Q: The target is a CheW-like domain-containing protein from Oceanospirillales: MSTPFELLLDLDQRARANSDGLPAQQDLKQYWSGVGFSLAGERCVAPLSEVAEILHVPDSITLVPGVKSWMKGVANSRGRLLLVMDLGEFLGLEPSSASTTRRILVLEQGDLICGLIVDGVQGMQHFEADTFSDCIPASTSEALQPFLAGSYQREASYLVFSLFTLAEHASFMQVALETA

The starting minibinder, 76 residues long, is: NRREREEMFHVIMYLILVLGYDKAGDDEQTEYWTRKAENLIRSVYRRTKSEENKRHLEFMQRLLDKFVAEYEKRKQ

The two are predicted to dock like this:
Amino acid sequence: MSTPFELLLDLDQRARANSDGLPAQQDLKQYWSGVGFSLAGERCVAPLSEVAEILHVPDSITLVPGVKSWMKGVANSRGRLLLVMDLGEFLGLEPSSASTTRRILVLEQGDLICGLIVDGVQGMQHFEADTFSDCIPASTSEALQPFLAGSYQREASYLVFSLFTLAEHASFMQVALETA
Amino acid sequence: NRREREEMFHVIMYLILVLGYDKAGDDEQTEYWTRKAENLIRSVYRRTKSEENKRHLEFMQRLLDKFVAEYEKRKQ
Repeated sequence: MSTPFELLLDLDQRARANSDGLPAQQDLKQYWSGVGFSLAGERCVAPLSEVAEILHVPDSITLVPGVKSWMKGVANSRGRLLLVMDLGEFLGLEPSSASTTRRILVLEQGDLICGLIVDGVQGMQHFEADTFSDCIPASTSEALQPFLAGSYQREASYLVFSLFTLAEHASFMQVALETA
Repeated sequence: NRREREEMFHVIMYLILVLGYDKAGDDEQTEYWTRKAENLIRSVYRRTKSEENKRHLEFMQRLLDKFVAEYEKRKQ
């Protein structure tokens, strides 16, 4: 049986093909889809292709010494160890007060499987392409800005947060504690 | 560079996996990721021109050597 995630990927691919493949036809609705998540009170959306899966935060995470506090450690996921990182903590943002709403966005990077703790996940979100803006609202936390690709407007602004940009960022790659 | 930053990141992630698999009691995976970490540390150390990266890699190699010594002692 198809999973909800596989269905979402299928719909996103069709929306992209329609917007690209109709130069002579007025397609009044071009759509972009992503995974909605919340982080320190911000509405974010990750590109659908960057999220491998969504998990609950495990009951136990094995701590690893000598790394930044946002690198929480490892947890077992279906017989493989997931590298668990707290995204809000990495960004220096206040953690959510409701720990039961936290979820993990999984991304795969080469032979690594990384899990990013976020404050909550709202599932697949759809936006009309013409509501996209390169401009980021001025009220947006400065900590988020290096990872934002823009915003979509619907009932509110949704910040497009690239997980791949995060994973390649120099400060994210500095996991070890500095030795003085 | 970006390439060396990515490689340094991977070294750290491999070390984290070594510790995680050891705590999980999975010796096959522990030894696999230990070897990957040792190989990558050696590779980057030979190529890097950054004195900071050399110092970090030396530190990581010492941590890994200490881990391996304790690990082998437990398996006797």

Where do they meet?

A: The binder's first helix lies along a hydrophobic patch that includes the target's Val64, Met71, Leu83, Leu112 and Val175, bordered by acidic Asp111 and Glu168. All structures and binding outcomes here are computational predictions, not measurements. Every residue we discuss below position 60 is the binder's, and the rest are the target's. Each mutant is made from, and compared with, the best design so far, the template.

Q: If the binder carries F9V and F59S, does binding get stronger?

A: No, it is predicted to weaken. Phe9 rests against the target's Phe172 and Met173, while Phe59, in the third helix, only grazes Thr179. The mutant has no reliable pose. Losing the Phe9 ring is a plausible cause, but the substitutions are not separated.

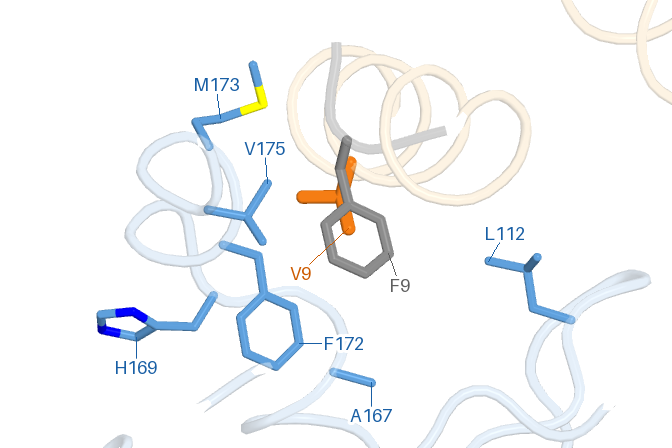
F9V is shown with the old side chain gray, the new one orange, and target residues, including Phe172 and Met173, blue. Here and below, any dashes link polar atoms that lie close in one sampled model; the text goes by what most predictions agree on, which may be fewer bonds.

Q: Is binding preserved in the M13L mutant?

A: No, predicted binding is reduced. Met13 sits among the target's Leu83, Leu112 and Val175, and the mutant cannot be placed with confidence. Leucine is also hydrophobic, so methionine's flexible, unbranched shape probably matters.

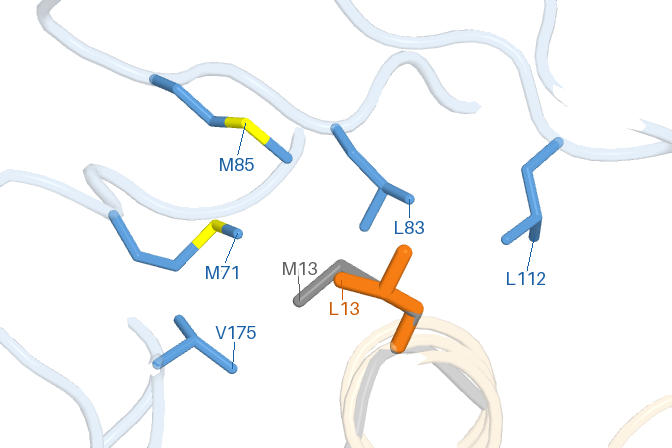
M13L is shown with the target's Leu83, Leu112 and Val175.

Q: What's the likely effect of E6L with I12G?

A: A large predicted gain in binding, making this the template. Position 6 moves from the target's Met173 to Gln109 and Glu168, while Gly12 gives up isoleucine's contacts with Val175 and Ala176. Phe9 trades Met173 for Cys114, and His10 gains a hydrogen bond to the Gln109 backbone. Removing a negative charge near Glu168 may help, as may shedding bulk at position 12, but neither can take sole credit.

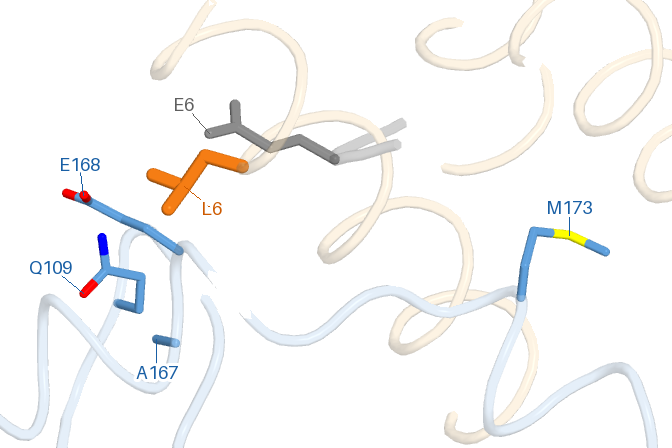
E6L is shown with the target's Gln109, Glu168 and Met173.

Q: How does a mutant with G12Q and I16N rank against the template?

A: Far below it in predicted binding. Gly12 has no steady contact, but Ile16 nestles among the target's Val64, Val67, Met71, Leu83 and Val175. No dependable pose emerges, perhaps because asparagine's polar amide is costly to bury there.

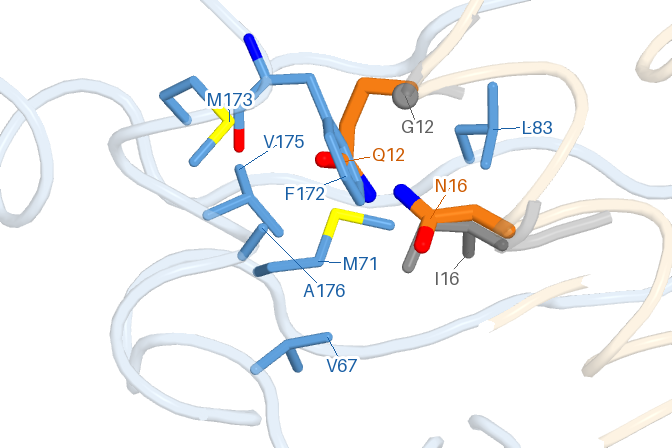
I16N and G12Q are laid onto the template's pose, near the target's Met71, Leu83 and Val175.

Q: Is the I16F mutant a stronger binder than the template?

A: No, it is predicted to be much weaker. Isoleucine's hydrophobic contacts give way to an uncertain pose. Phenylalanine is nonpolar too, which suggests its ring is too large for the pocket.

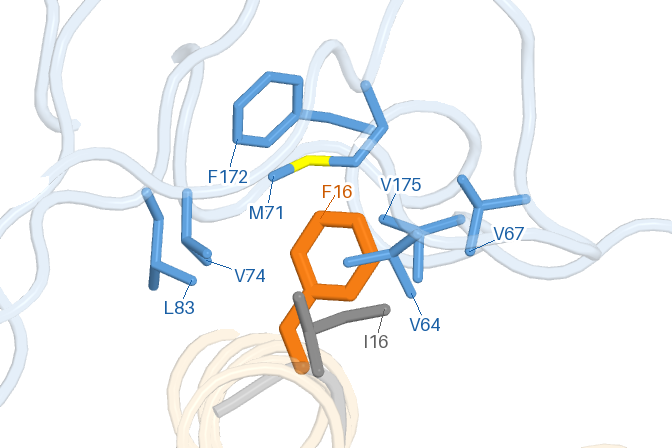
I16F is shown with the target's Val64, Val67, Met71 and Leu83.

Q: Give a verdict on I16V: tighter, looser or the same?

A: Much tighter, by prediction, and it becomes the template. Valine, one carbon smaller, lets go of the target's Val67 but keeps Val64, Met71, Leu83 and Val175. Meanwhile Met13 reaches Met71 and Leu6 reaches Ala167, so the smaller side chain may let the whole helix seat better.

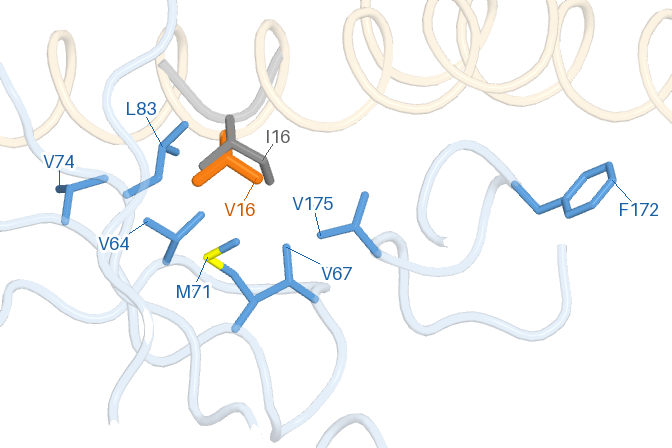
I16V is shown with the target's Val64, Val67, Met71 and Leu83.

Q: Would H56F strengthen binding?

A: No, binding is expected to weaken. In the third helix, histidine and phenylalanine both lean on the target's Met173, so the contacts don't explain the loss.

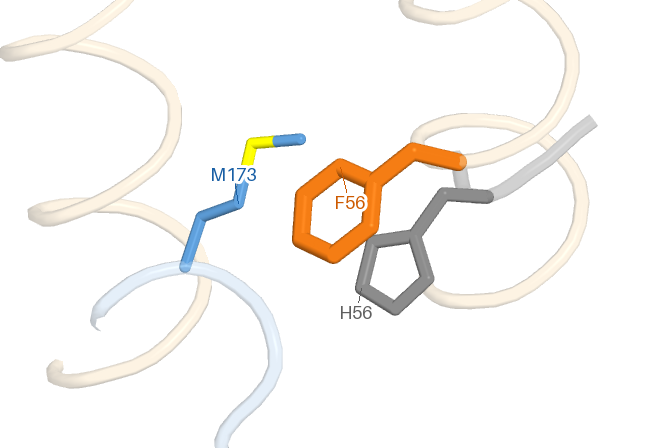
H56F is shown beside the target's Met173.

Q: Does binding hold up with F9Y and G12W?

A: No, it falls sharply in the prediction. Phe9 lies against the target's Leu112 and Cys114, and Gly12 just brushes Val175, whereas the mutant finds no convincing pose. A buried tyrosine hydroxyl, a bulky tryptophan or both could be responsible.

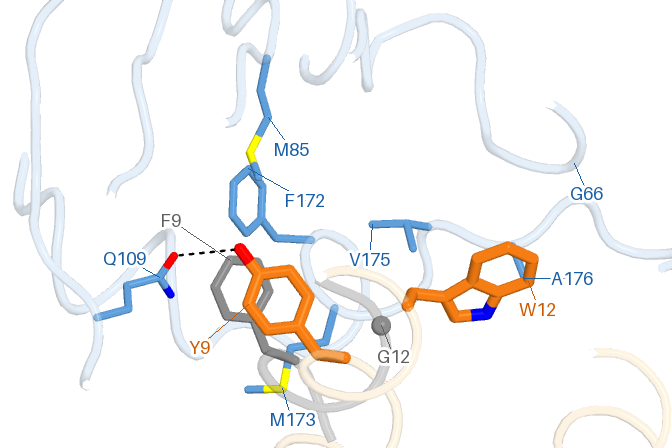
F9Y and G12W are shown with the target's Gln109, Phe172, Met173 and Val175.

Q: What is A24L likely to do?

A: A gain in binding is predicted, and the substitution is carried into the template. Ala24 has no steady partner, but leucine reaches the target's Thr62 and Leu81, and Leu17 also picks up Leu81. The longer side chain seems to extend the hydrophobic face of the first helix.

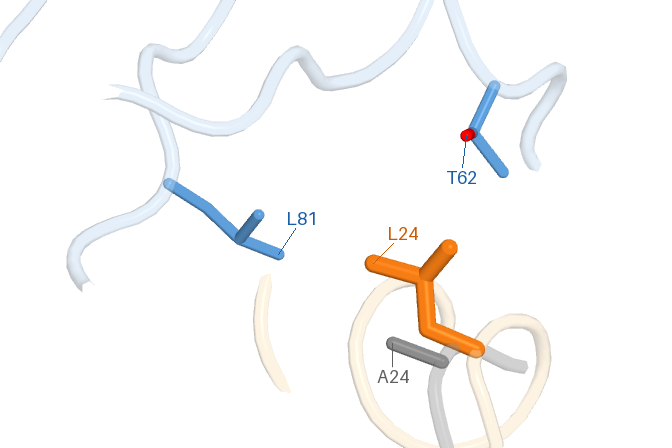
A24L is shown with the target's Thr62 and Leu81.

Q: Where does G20V rank?

A: Far below the template in computed binding. Gly20 only skims the target's Val64, Val74 and Leu81. Valine presses on Val64 and Val74, but Leu24 loses Thr62 and Leu81, and Met13 loses Met71. The added bulk probably props the helix away from the surface.

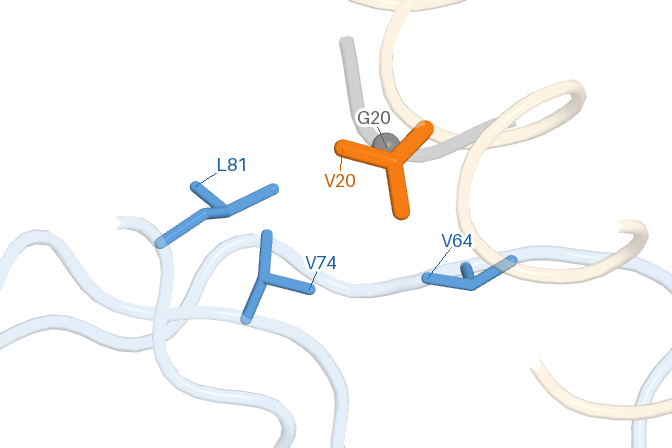
G20V is shown with the target's Val64, Val74 and Leu81.

Q: Do F9P and F59L together make a stronger binder?

A: No, a weaker one is predicted. In this template Phe9 touches the target's Gln109, Leu112, Cys114, Ala167 and Phe172, whereas proline meets only Met173 and may distort the helix. Leu59 also drops the contacts Phe59 makes with Ala176 and Glu178. Either lost ring could matter.

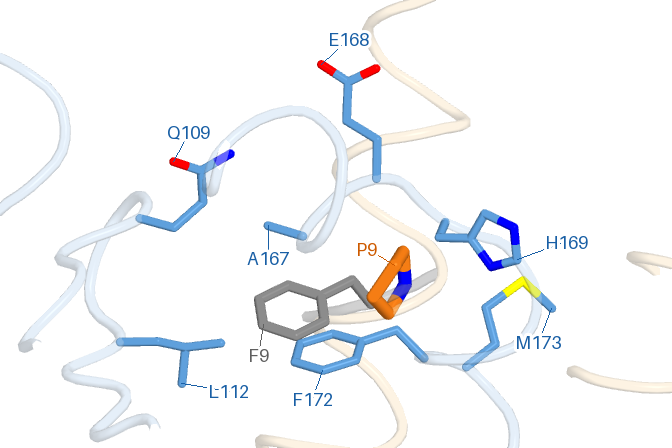
F9P is shown with the target's Leu112, Phe172 and Met173.

Q: Is binding tighter, looser or the same with Y14A?

A: Looser, as modelled. Tyr14 hydrogen-bonds to the target's Asp111 and lies against both it and Leu112. Alanine does neither, and a new contact between Trp33 and Leu112 apparently cannot compensate.

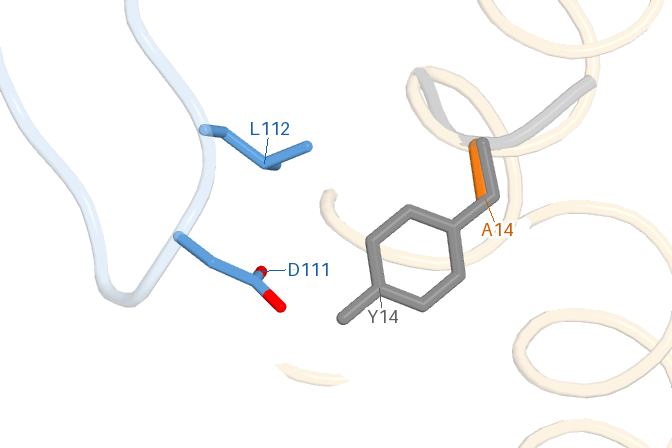
Y14A is shown with the target's Asp111 and Leu112.

Q: If the binder carries V16L, does binding get stronger?

A: No, it is predicted to weaken greatly. Leucine keeps valine's partners and adds the target's Val67, yet Leu6 loses Ala167, Met13 loses Met71, and His56 loses a hydrogen bond to the Met173 backbone. Extra bulk here seems to cost contacts elsewhere.

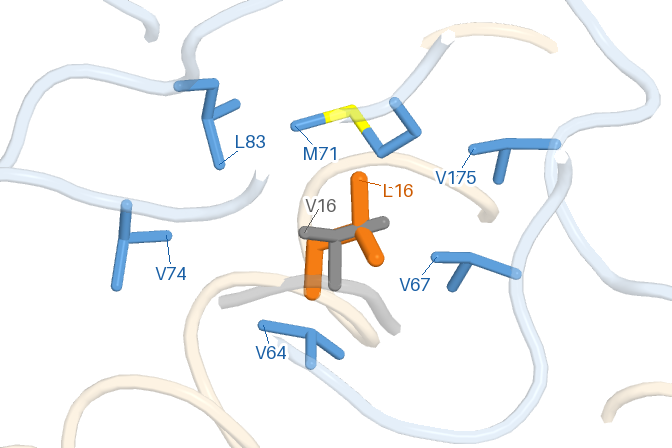
V16L is shown with the target's Val64, Val67, Met71 and Leu83.

Q: Is binding preserved with L6P?

A: No, it is expected to drop. Leu6 touches the target's Gln109, Ala167 and Glu168, and proline keeps only Glu168. Arg5 also loses its salt bridge to Glu168. Proline lacks a backbone amide hydrogen, so it may unsettle the start of the helix as well as covering less surface.

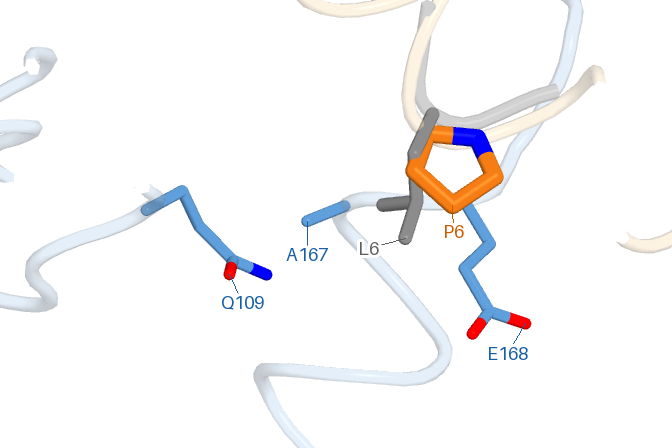
L6P is shown with the target's Gln109, Ala167 and Glu168.

Q: What's the likely effect of L17W with H56V?

A: A large predicted loss in binding. Leu17 fits against the target's Leu81 and Leu83, while His56 touches Gln174 and bonds to the Met173 backbone. The mutant's placement is uncertain. Tryptophan may crowd the leucines, and valine's side chain cannot hydrogen-bond, but their shares of the loss are unknown.

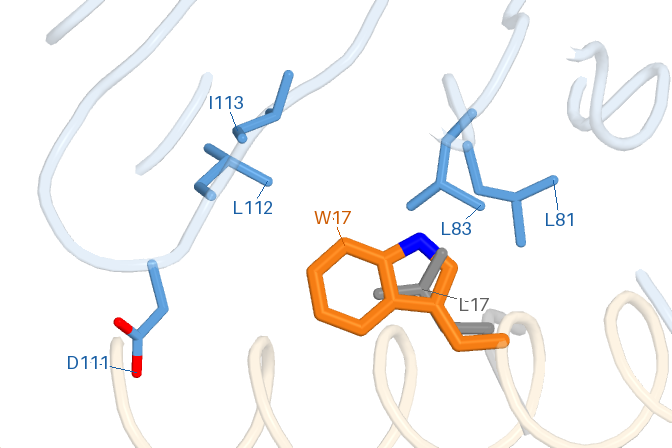
L17W is shown with the target's Leu81, Leu83 and Leu112.

Q: How should a mutant with R2N and G20T be ranked?

A: Far below the template in predicted binding. Asn2 still touches the target's Glu168 but lacks arginine's salt bridge. Thr20 meets Val74, while Leu24 comes off Thr62 and Leu81. That echoes G20V and points to crowding, though the lost charge may contribute.

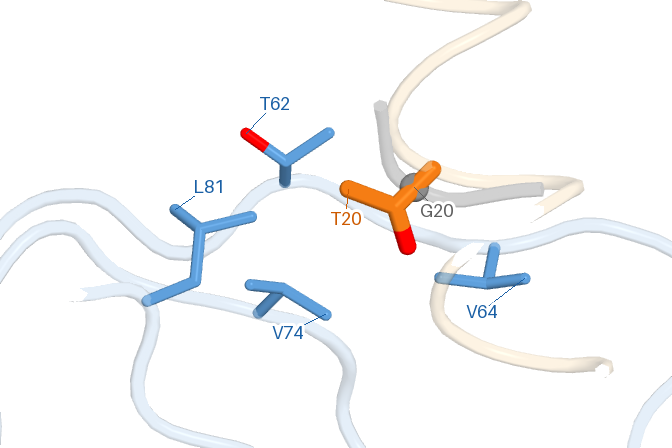
G20T is shown with the target's Thr62, Val74 and Leu81.

Q: Is the G12N mutant stronger than the template?

A: No, it is predicted to be about equivalent, so glycine stays. Where Gly12 scarcely reaches the target's Val175, asparagine contacts it and Met173. Lys23, however, loses its hydrogen bond to the Leu63 backbone, and His56 loses Gln174. Gains and losses may cancel.

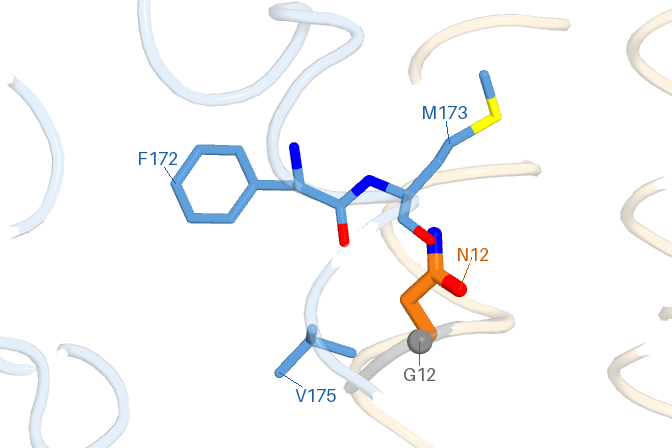
G12N is shown with the target's Phe172, Met173 and Val175.

Q: Which design comes out best overall?

A: The one carrying E6L, I12G, I16V and A24L, predicted to bind far better than the start: NRRERLEMFHVGMYLVLVLGYDKLGDDEQTEYWTRKAENLIRSVYRRTKSEENKRHLEFMQRLLDKFVAEYEKRKQ

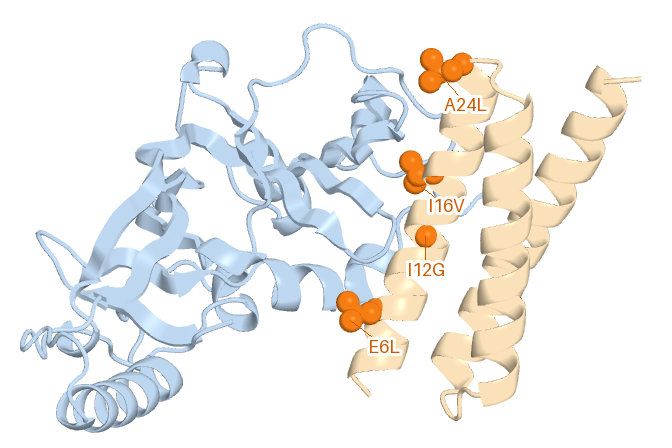
The final complex shows the target pale blue, the binder pale orange, and side chains that differ from the start as orange spheres.

Q: What does this target want from a binder?

A: The predictions favor a closely seated helix with a hydrophobic face. Flexible Met13 and small, branched Val16 cover the target's Met71, Leu83 and Val175, while Leu24 extends the face to Thr62 and Leu81, and Leu6 reaches Gln109 and Ala167. Aromatic Phe9 and aliphatic Leu17 also appear important, though they change only in paired substitutions. Glycine suits position 20, and position 12 accepts glycine or asparagine.

Around the edge, the predictions favor Tyr14 bonding to the target's Asp111 and His56 beside Met173, and the best model has Arg2 and Arg5 pairing with Glu168. They disfavor proline in the first helix, side chains larger than valine at position 16, probably polar ones there too, and added bulk at position 20, where a new local contact comes at the expense of its neighbors.